# Mutating a minibinder against a Rhizobium tetratricopeptide repeat protein

The target is a tetratricopeptide repeat protein from Rhizobium, or possibly one domain of it.

Target sequence: MGRPERGLAAAQIALRINPRHPSWYNYYLSRILFQLGRYSEAAVLLEQRTFDSPIRHPRDMAWRAAAYGHLGRIEEANECGDVFVQAVRTLWIGDPAAGPAEYVDWLVDVSYLREPRDVERLRAGLRLAGLPA

Starting binder: SFKDEILELVEAMAELIEELEEAAESDDDGGSGGSSPSTKKVAKELVIDSMEVLLEVFRQNPDVSPRSVEKLMKQMAKLDNYLFFDVAPPKSSQ

Co-folded model of the target and the binder:
């Protein structure tokens, strides 16, 4: 007997049982929530991840931007999207003429998504955040 | 069952991570300083499979233990970390 609350409850119980879990825990759980269309919960988990240098975390900034985009929090989405572009540009060793569209393609590639609908959900959120996704 | 799938993925990733850690600890690791292309492909597939299993667990809401979910996420994070250090933004083929 499968009820939606049990799977999420199991993950939430794991968070309570192990309060010292590494910060990456919230990253992957937010990815799962995003792919389920639960953008507000995904955003909360991503916001709990604290960085001294957000520019070193382009994947976090992209997924936050996409979550905010789907939520209609456009100013916050734009801000995270700008940090994402800056972060990737700092790391970019490819064609110097490459721009944000190529950065988004790279983000999708390193997000390891098999299903086209999951890719489109991410890209749609990034477009809402003002990125050429 | 999801419990069996989680266990199989955790074991497969643990074996690959041990292999990667041993290669990284070699003093003169000229051929295996990072992951090989075939190792990266296997690692990517394991991360993808693990994310899909977790997604289906949350969709179907089966009665799996919180520790099993945590263990799977832990192995994914370790493997993703190895992949991330080797994944630079793409070089243009000029």
């Amino acid at each position: 007997m499968g009820r939606p609350e049990r799977g999420l409850a199991a993950a939430q119980i794991a968070l309570r049982i192990n309060p010292r879990h590494p910060s990456w825990y919230n990253y992957y759980l937010s990815r799962i929530l995003f792919q389920l269309g639960r953008y507000s919960e995904a955003a909360v988990l991503l916001e709990q991840r604290t960085f001294d240098s957000p520019i070193r975390h382009p994947r976090d900034m992209a997924w936050r931007a996409a979550a905010y985009g789907h939520l209609g929090r456009i100013e916050e989405a734009n801000e995270c999207g700008d940090v994402f572009v800056q972060a990737v540009r700092t790391l970019w060793i490819g064609d110097p003429a490459a721009g944000p569209a190529e950065y988004v393609d790279w983000l999708v590639d390193v997000s390891y998504l098999r299903e086209p609908r999951d890719v489109e959900r991410l890209r749609a959120g990034l477009r809402l955040a003002g990125l050429p996704a | 069952s999801f419990k069996d799938e989680i266990l199989e993925l955790v074991e497969a990733m643990a074996e690959l991570i041990e292999e990667l850690e041993e290669a990284a600890e070699s003093d003169d690791d000229g051929g295996s300083g990072g992951s090989s292309p075939s190792t990266k492909k296997v690692a990517k597939e394991l991360v993808i499979d693990s994310m899909e299993v977790l997604l289906e667990v949350f969709r179907q809401n089966p009665d799996v233990s919180p520790r099993s979910v945590e263990k799977l996420m832990k192995q994914m994070a370790k493997l993703d970390n190895y992949l991330f250090f080797d994944v630079a933004p793409p070089k243009s083929s000029q």

All structures here are computed, and every effect on binding is a prediction drawn from them, not a measurement.

## 1. N61E and A77F

Applied to the starting binder, N61E with A77F is predicted to be binding-neutral. The binder's loop residue Asn61 hydrogen-bonds to the backbone of target Pro4 and Gly7, whereas glutamate only grazes that region. In binder helix 3, Phe77 keeps alanine's contact with target Trp24 and also reaches Tyr28. Loss and gain may cancel. The starting binder remains the parent, the design on which the next candidate is built.

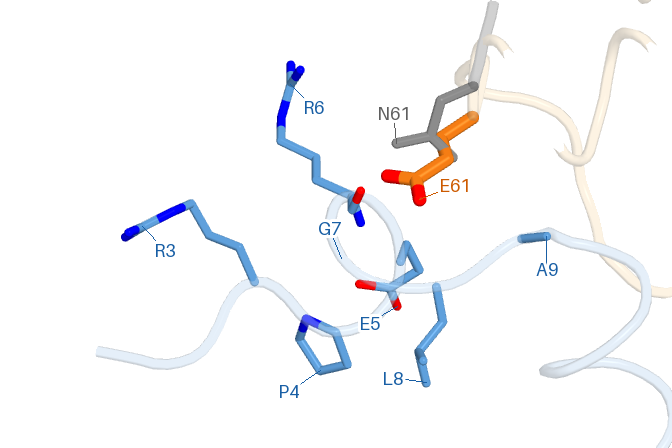
N61E beside target Pro4, Arg6 and Gly7, with the old side chain gray, the new one orange and target residues blue. These views use one predicted model apiece and draw its polar contacts as dashes; the text counts only contacts that most of the models share.

## 2. L55V

The predicted consequence of L55V is strengthened binding. In binder helix 2, valine touches the same target residues as leucine: Ile32, Gln35 and Leu36. Elsewhere, binder Phe84 gains contact with target Val110, while binder Glu45 loses its salt bridge to target Arg114. The shorter side chain may let the helix seat better, though the contacts do not establish this. This candidate becomes the parent.

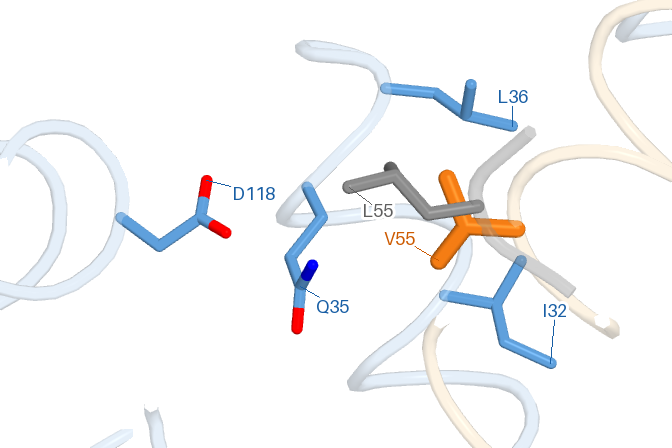
L55V with target Ile32, Gln35 and Leu36.

## 3. N61E and A77F with Val55

Given N61E and A77F on the new parent, predicted binding stays level. Binder Asn61 now rests only on target Arg6, and glutamate loosens that contact. Binder Phe77 extends from target Trp24 to Tyr28 and Arg56, but the broader packing brings the pair no net benefit. Neither mutation is kept.

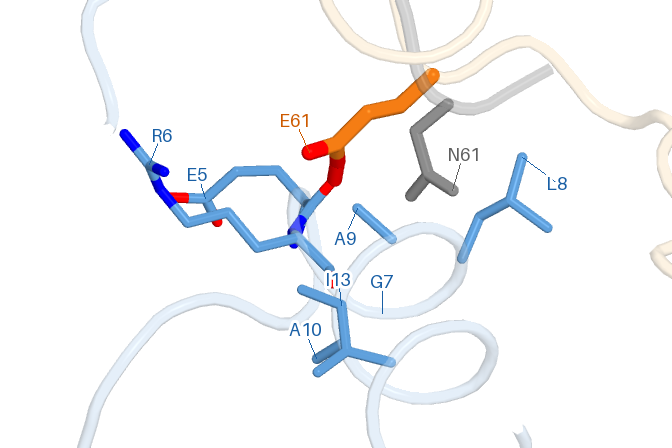
N61E near target Arg6, Gly7 and Leu8.

## 4. I48E

In the models, I48E appears to be neutral. Binder Ile48, in helix 2, lies against target Tyr112 and Arg114. Glutamate keeps both contacts and adds a salt bridge to the arginine. However, the pose shifts and binder Phe84 leaves target Trp106 and Val110, which may offset the new charge pair. Ile48 stays.

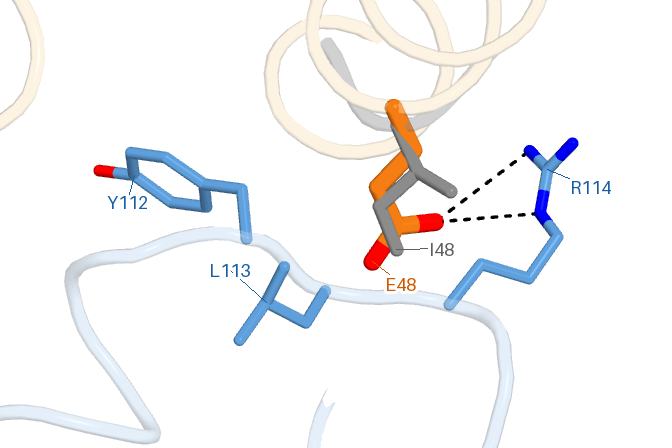
I48E with target Tyr112, Leu113 and Arg114.

## 5. V55L and P89M

If we introduce V55L and P89M, we expect steady binding. The restored leucine meets the same target residues as valine. In the binder's tail, Met89 keeps proline's contacts with target Leu91, Trp92 and Trp106 and adds Val88. Because leucine fared worse than valine earlier, methionine may be compensating, but it is not tested alone. The parent is unchanged.

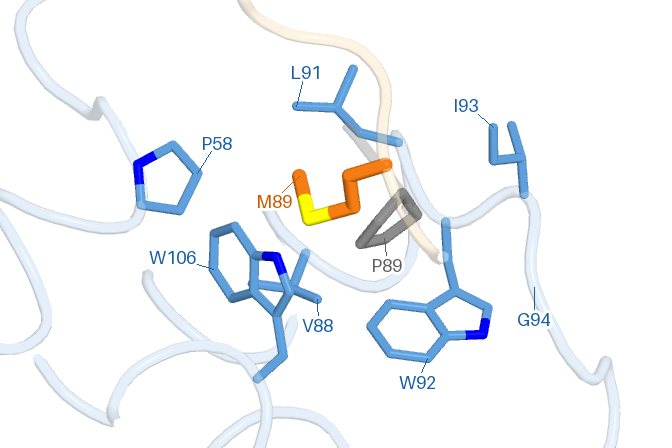
P89M among target Val88, Leu91, Trp92 and Trp106.

## 6. R59Q

Applied to the parent, R59Q is binding-neutral in the prediction. Binder Arg59, in helix 2, leans on target Leu36 without forming a salt bridge, and glutamine does the same. The positive charge therefore seems dispensable, but removing it gains nothing, and the mutation is dropped.

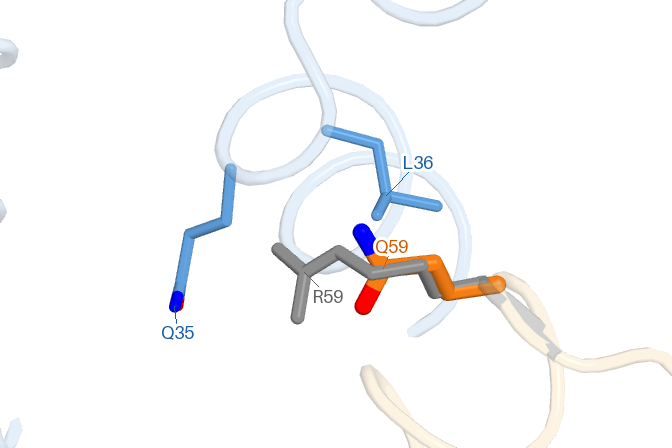
R59Q next to target Gln35 and Leu36.

## 7. L16I and I17K

The modelled consequence of L16I with I17K is preserved binding. Both positions lie in binder helix 1 and make no lasting contact with the target, before or after. That probably explains why even a new charge is tolerated, although the pose moves. Neither mutation is carried forward.

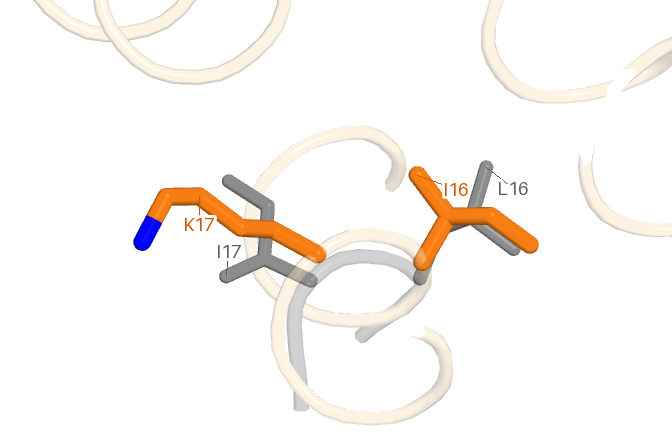
L16I and I17K, with no target residue near enough to draw.

## 8. P66I and D80Y

Given P66I and D80Y, predicted binding drops sharply. In helix 3, binder Asp80 hydrogen-bonds to target Tyr28 and forms a salt bridge with target Arg59. Tyrosine loses both, stacking against Trp24 and Tyr28 instead. Binder position 66 moves from target Ile17 to Leu29 as the pose changes. Losing the aspartate's polar bonds is a plausible cause, but the two mutations are not separated. Both are discarded.

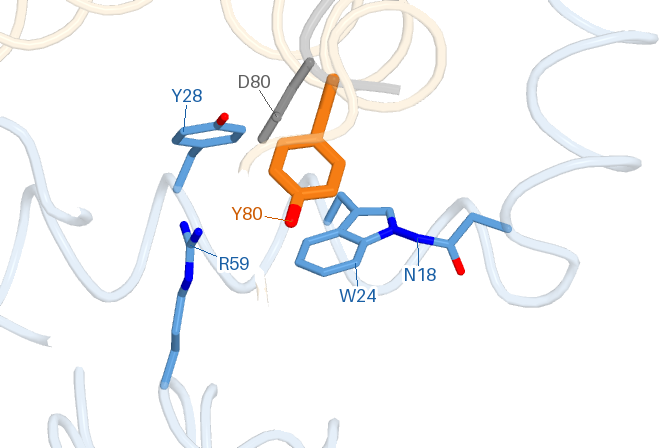
D80Y with target Trp24, Tyr28 and Arg59, the old binder overlaid on the new pose.

## 9. F58L

In the models, F58L appears to compromise binding severely. Binder Phe58, in helix 2, spans a hydrophobic patch formed by target Ala10, Ala11, Leu29 and Ile32. Leucine reaches only Ile32, and the binder shifts. Hydrophobic character alone seems insufficient here, probably because filling the patch takes the breadth of a ring. Phe58 stays.

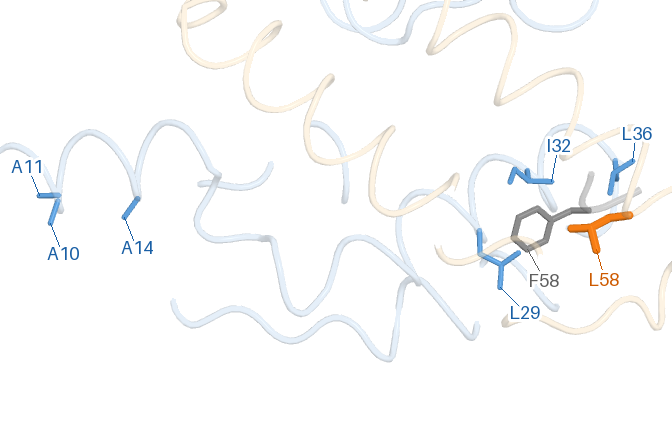
F58L with target Ala10, Ala11, Leu29 and Ile32.

## 10. L83Q and K91G

If we introduce L83Q and K91G, we expect much looser binding. Binder Leu83, in helix 3, rests on target Tyr112, a contact glutamine does not hold. Tail position 91 only brushes the target as either lysine or glycine. The pose shifts, separating binder Val47 from target Tyr112 and breaking binder Asp80's hydrogen bond to target Tyr28. Lost packing around Tyr112 may be responsible, though a more flexible tail could contribute. The candidate is set aside.

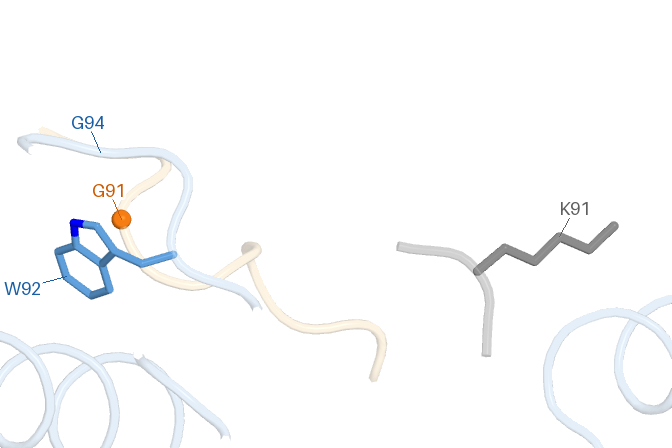
K91G near target Trp92 and Gly94, the old binder overlaid on the new pose.

## 11. L54I and R59L

Applied to the parent, L54I with R59L is predicted to strongly disfavor binding. These helix 2 positions keep their target partners, Ile32 and Leu36 respectively. Nearby, however, binder Met51 loses target Arg31 and binder Val55 loses target Leu36. Isoleucine, branched next to the backbone, may disturb how the helix fits. Yet tolerance of glutamine at 59 does not clear leucine, so the cause remains open. Neither is kept.

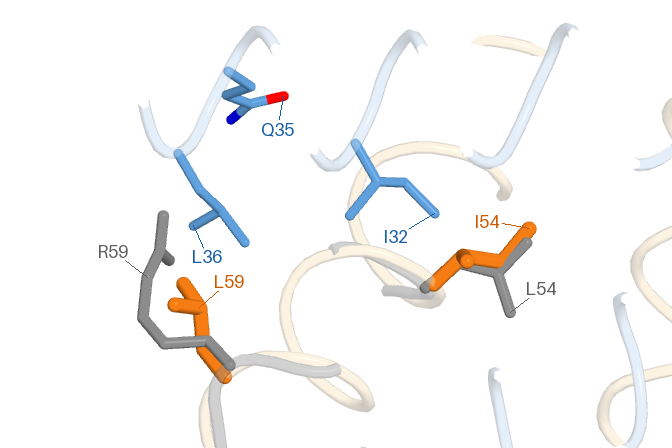
L54I and R59L with target Ile32, Gln35 and Leu36.

## 12. E52D and P89V

The predicted consequence of E52D with P89V is preserved binding. At binder position 52, the shorter aspartate keeps the salt bridge to target Arg114 and no longer sits near the like charge of target Glu115. Binder Val89 retains target Trp106 but gives up Leu91 and Trp92. The effects may balance, or both may be small. The parent stands.

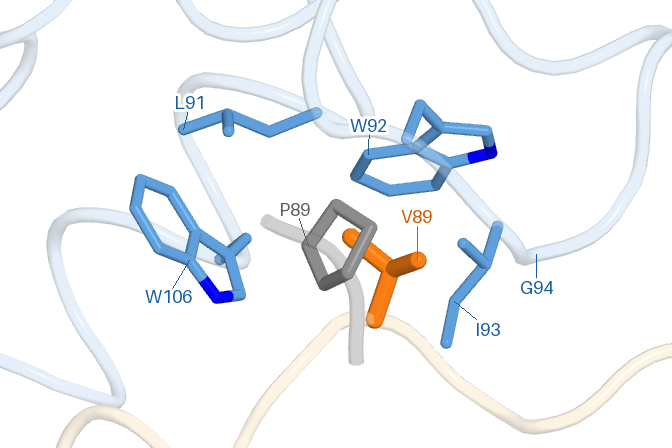
P89V with target Leu91, Trp92 and Trp106.

## 13. E70Y

Given E70Y, predicted binding stays level. Binder Glu70, in helix 3, touches target Ile17 and Tyr25, while tyrosine lies against Trp24 and Tyr25 in a shifted pose. The ring seems to exchange one contact for another without improving the fit, and it is not retained.

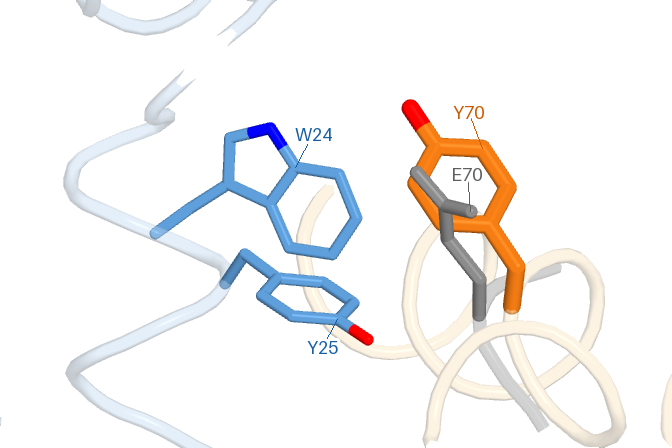
E70Y with target Trp24 and Tyr25, the old binder overlaid on the new pose.

## 14. P66Q and A77F

In the models, P66Q with A77F appears to boost binding. Binder Gln66 gives up proline's contact with target Ile17 and only skims His21, while Phe77 lies on target Trp24, as alanine did. Binder Asp80 gains a hydrogen bond and packing with target Tyr112. Replacing proline may let helix 3 settle differently, with the larger ring covering Trp24 better. A77F was neutral alongside N61E, and neither mutation is tested alone, so the credit goes to the pair. This candidate becomes the parent.

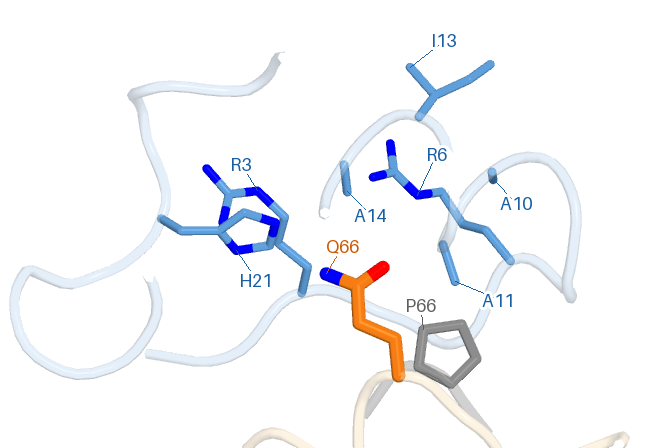
P66Q with target Ala10, Ala14 and His21.

## 15. M73I

If we introduce M73I, we expect far looser binding. Binder Met73, in helix 3, nestles among target Trp24, Tyr25 and Tyr28. Isoleucine touches the same rings, but the pose moves and binder Asp80 loses its packing on target Tyr112. A flexible, unbranched chain probably fits this aromatic cluster in a way that a branched one cannot. Met73 stays.

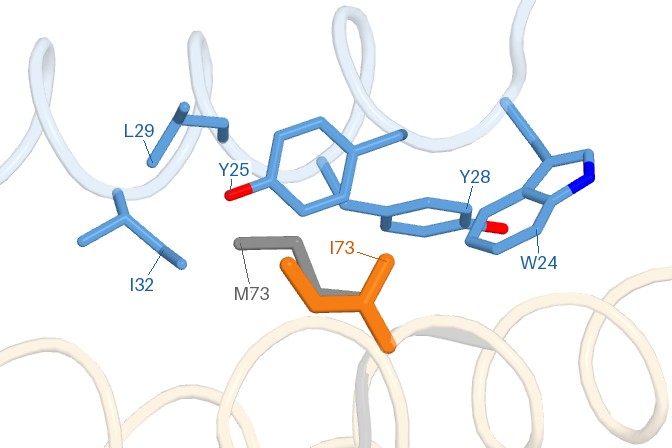
M73I among target Trp24, Tyr25 and Tyr28, the old binder overlaid on the new pose.

## 16. V87R

Applied to the parent, V87R is computed to be binding-neutral. In this parent, binder Val87 sits in the tail without a persistent target contact, and arginine finds none either. A charge with no partner presumably has little to contribute. The mutation is dropped.

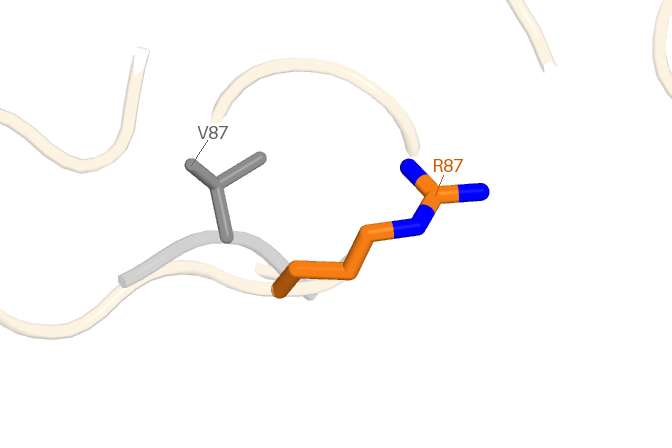
V87R, with no target residue close enough to show.

## 17. M76I and K91I

The modelled consequence of M76I with K91I is preserved binding. In helix 3, binder Ile76 still touches target Tyr28 but loses the backbone hydrogen bond to it seen with methionine. Binder Ile91 settles against target Val88, Leu91 and Trp106, whereas lysine only grazed Trp92. The added tail packing may offset the lost bond. Neither mutation is adopted.

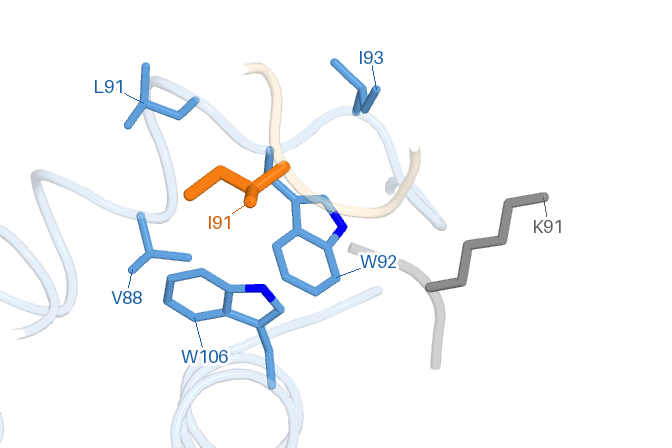
K91I with target Val88, Leu91, Trp92 and Trp106, the old binder overlaid on the new pose.

## 18. D49Q

Given D49Q, predicted binding drops. Binder Asp49, in helix 2, forms a salt bridge with target Arg114. Neutral glutamine hardly reaches the arginine, and the pose shifts. New contacts between the binder's tail and target Ile93, Gly94 and Asp95 do not make up the difference, suggesting that this charge pair matters. Asp49 stays.

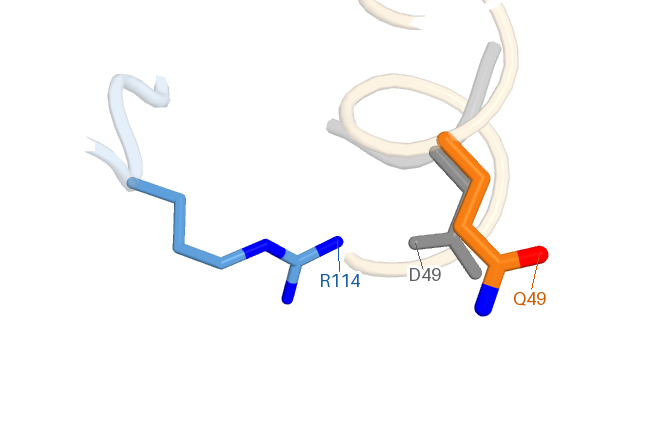
D49Q opposite target Arg114.

## 19. N61Q

In the models, N61Q appears to be neutral. Binder Asn61 has no stable target contact in this parent, and the longer amide makes none, although the pose moves. This fits the earlier tolerance of glutamate in the same loop. The parent is retained.

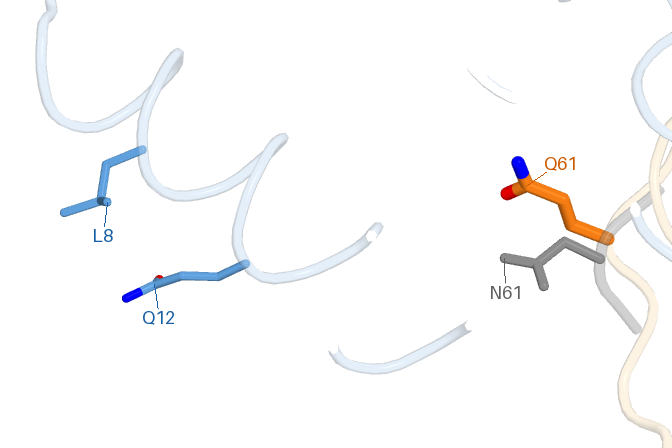
N61Q near target Leu8 and Gln12.

## What the target asks of a binder

The best design is candidate 14, carrying L55V, P66Q and A77F. It is predicted to bind much better than the starting binder, with a confidently modelled interface.

Final binder: SFKDEILELVEAMAELIEELEEAAESDDDGGSGGSSPSTKKVAKELVIDSMEVLVEVFRQNPDVSQRSVEKLMKQMFKLDNYLFFDVAPPKSSQ

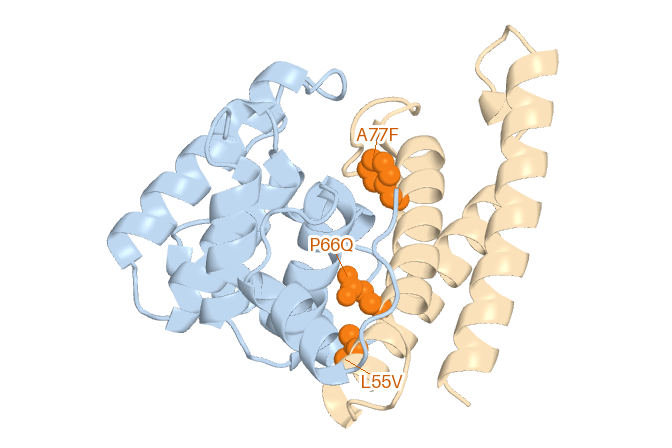
The final complex, with the target pale blue, the binder pale orange and the mutated side chains as orange spheres.

Along binder helix 2, the predictions favor a closely fitted hydrophobic face over target Leu29, Ile32 and Leu36: an aromatic ring at 58, compact valine at 55 and, less certainly, leucine at 54. They also favor acidic side chains facing target Arg114, especially binder Asp49. An extra acid at 48 brings no net gain.

Along binder helix 3, they favor flexible Met73 among target Trp24, Tyr25 and Tyr28, and Gln66 together with Phe77. Binder Asp80, bonded to target Tyr28, Arg59 and Tyr112, and hydrophobic Leu83 both seem worth keeping, though each was changed only as part of a pair.

The predictions argue against shrinking binder Phe58, branching position 73 or neutralizing Asp49. Changes tried at binder positions 16, 17, 61, 70, 87 and 89 make little net difference. Additional contacts alone do not reliably improve predicted binding, which seems to depend more on the shape and charge of the side chains that seat the two helices.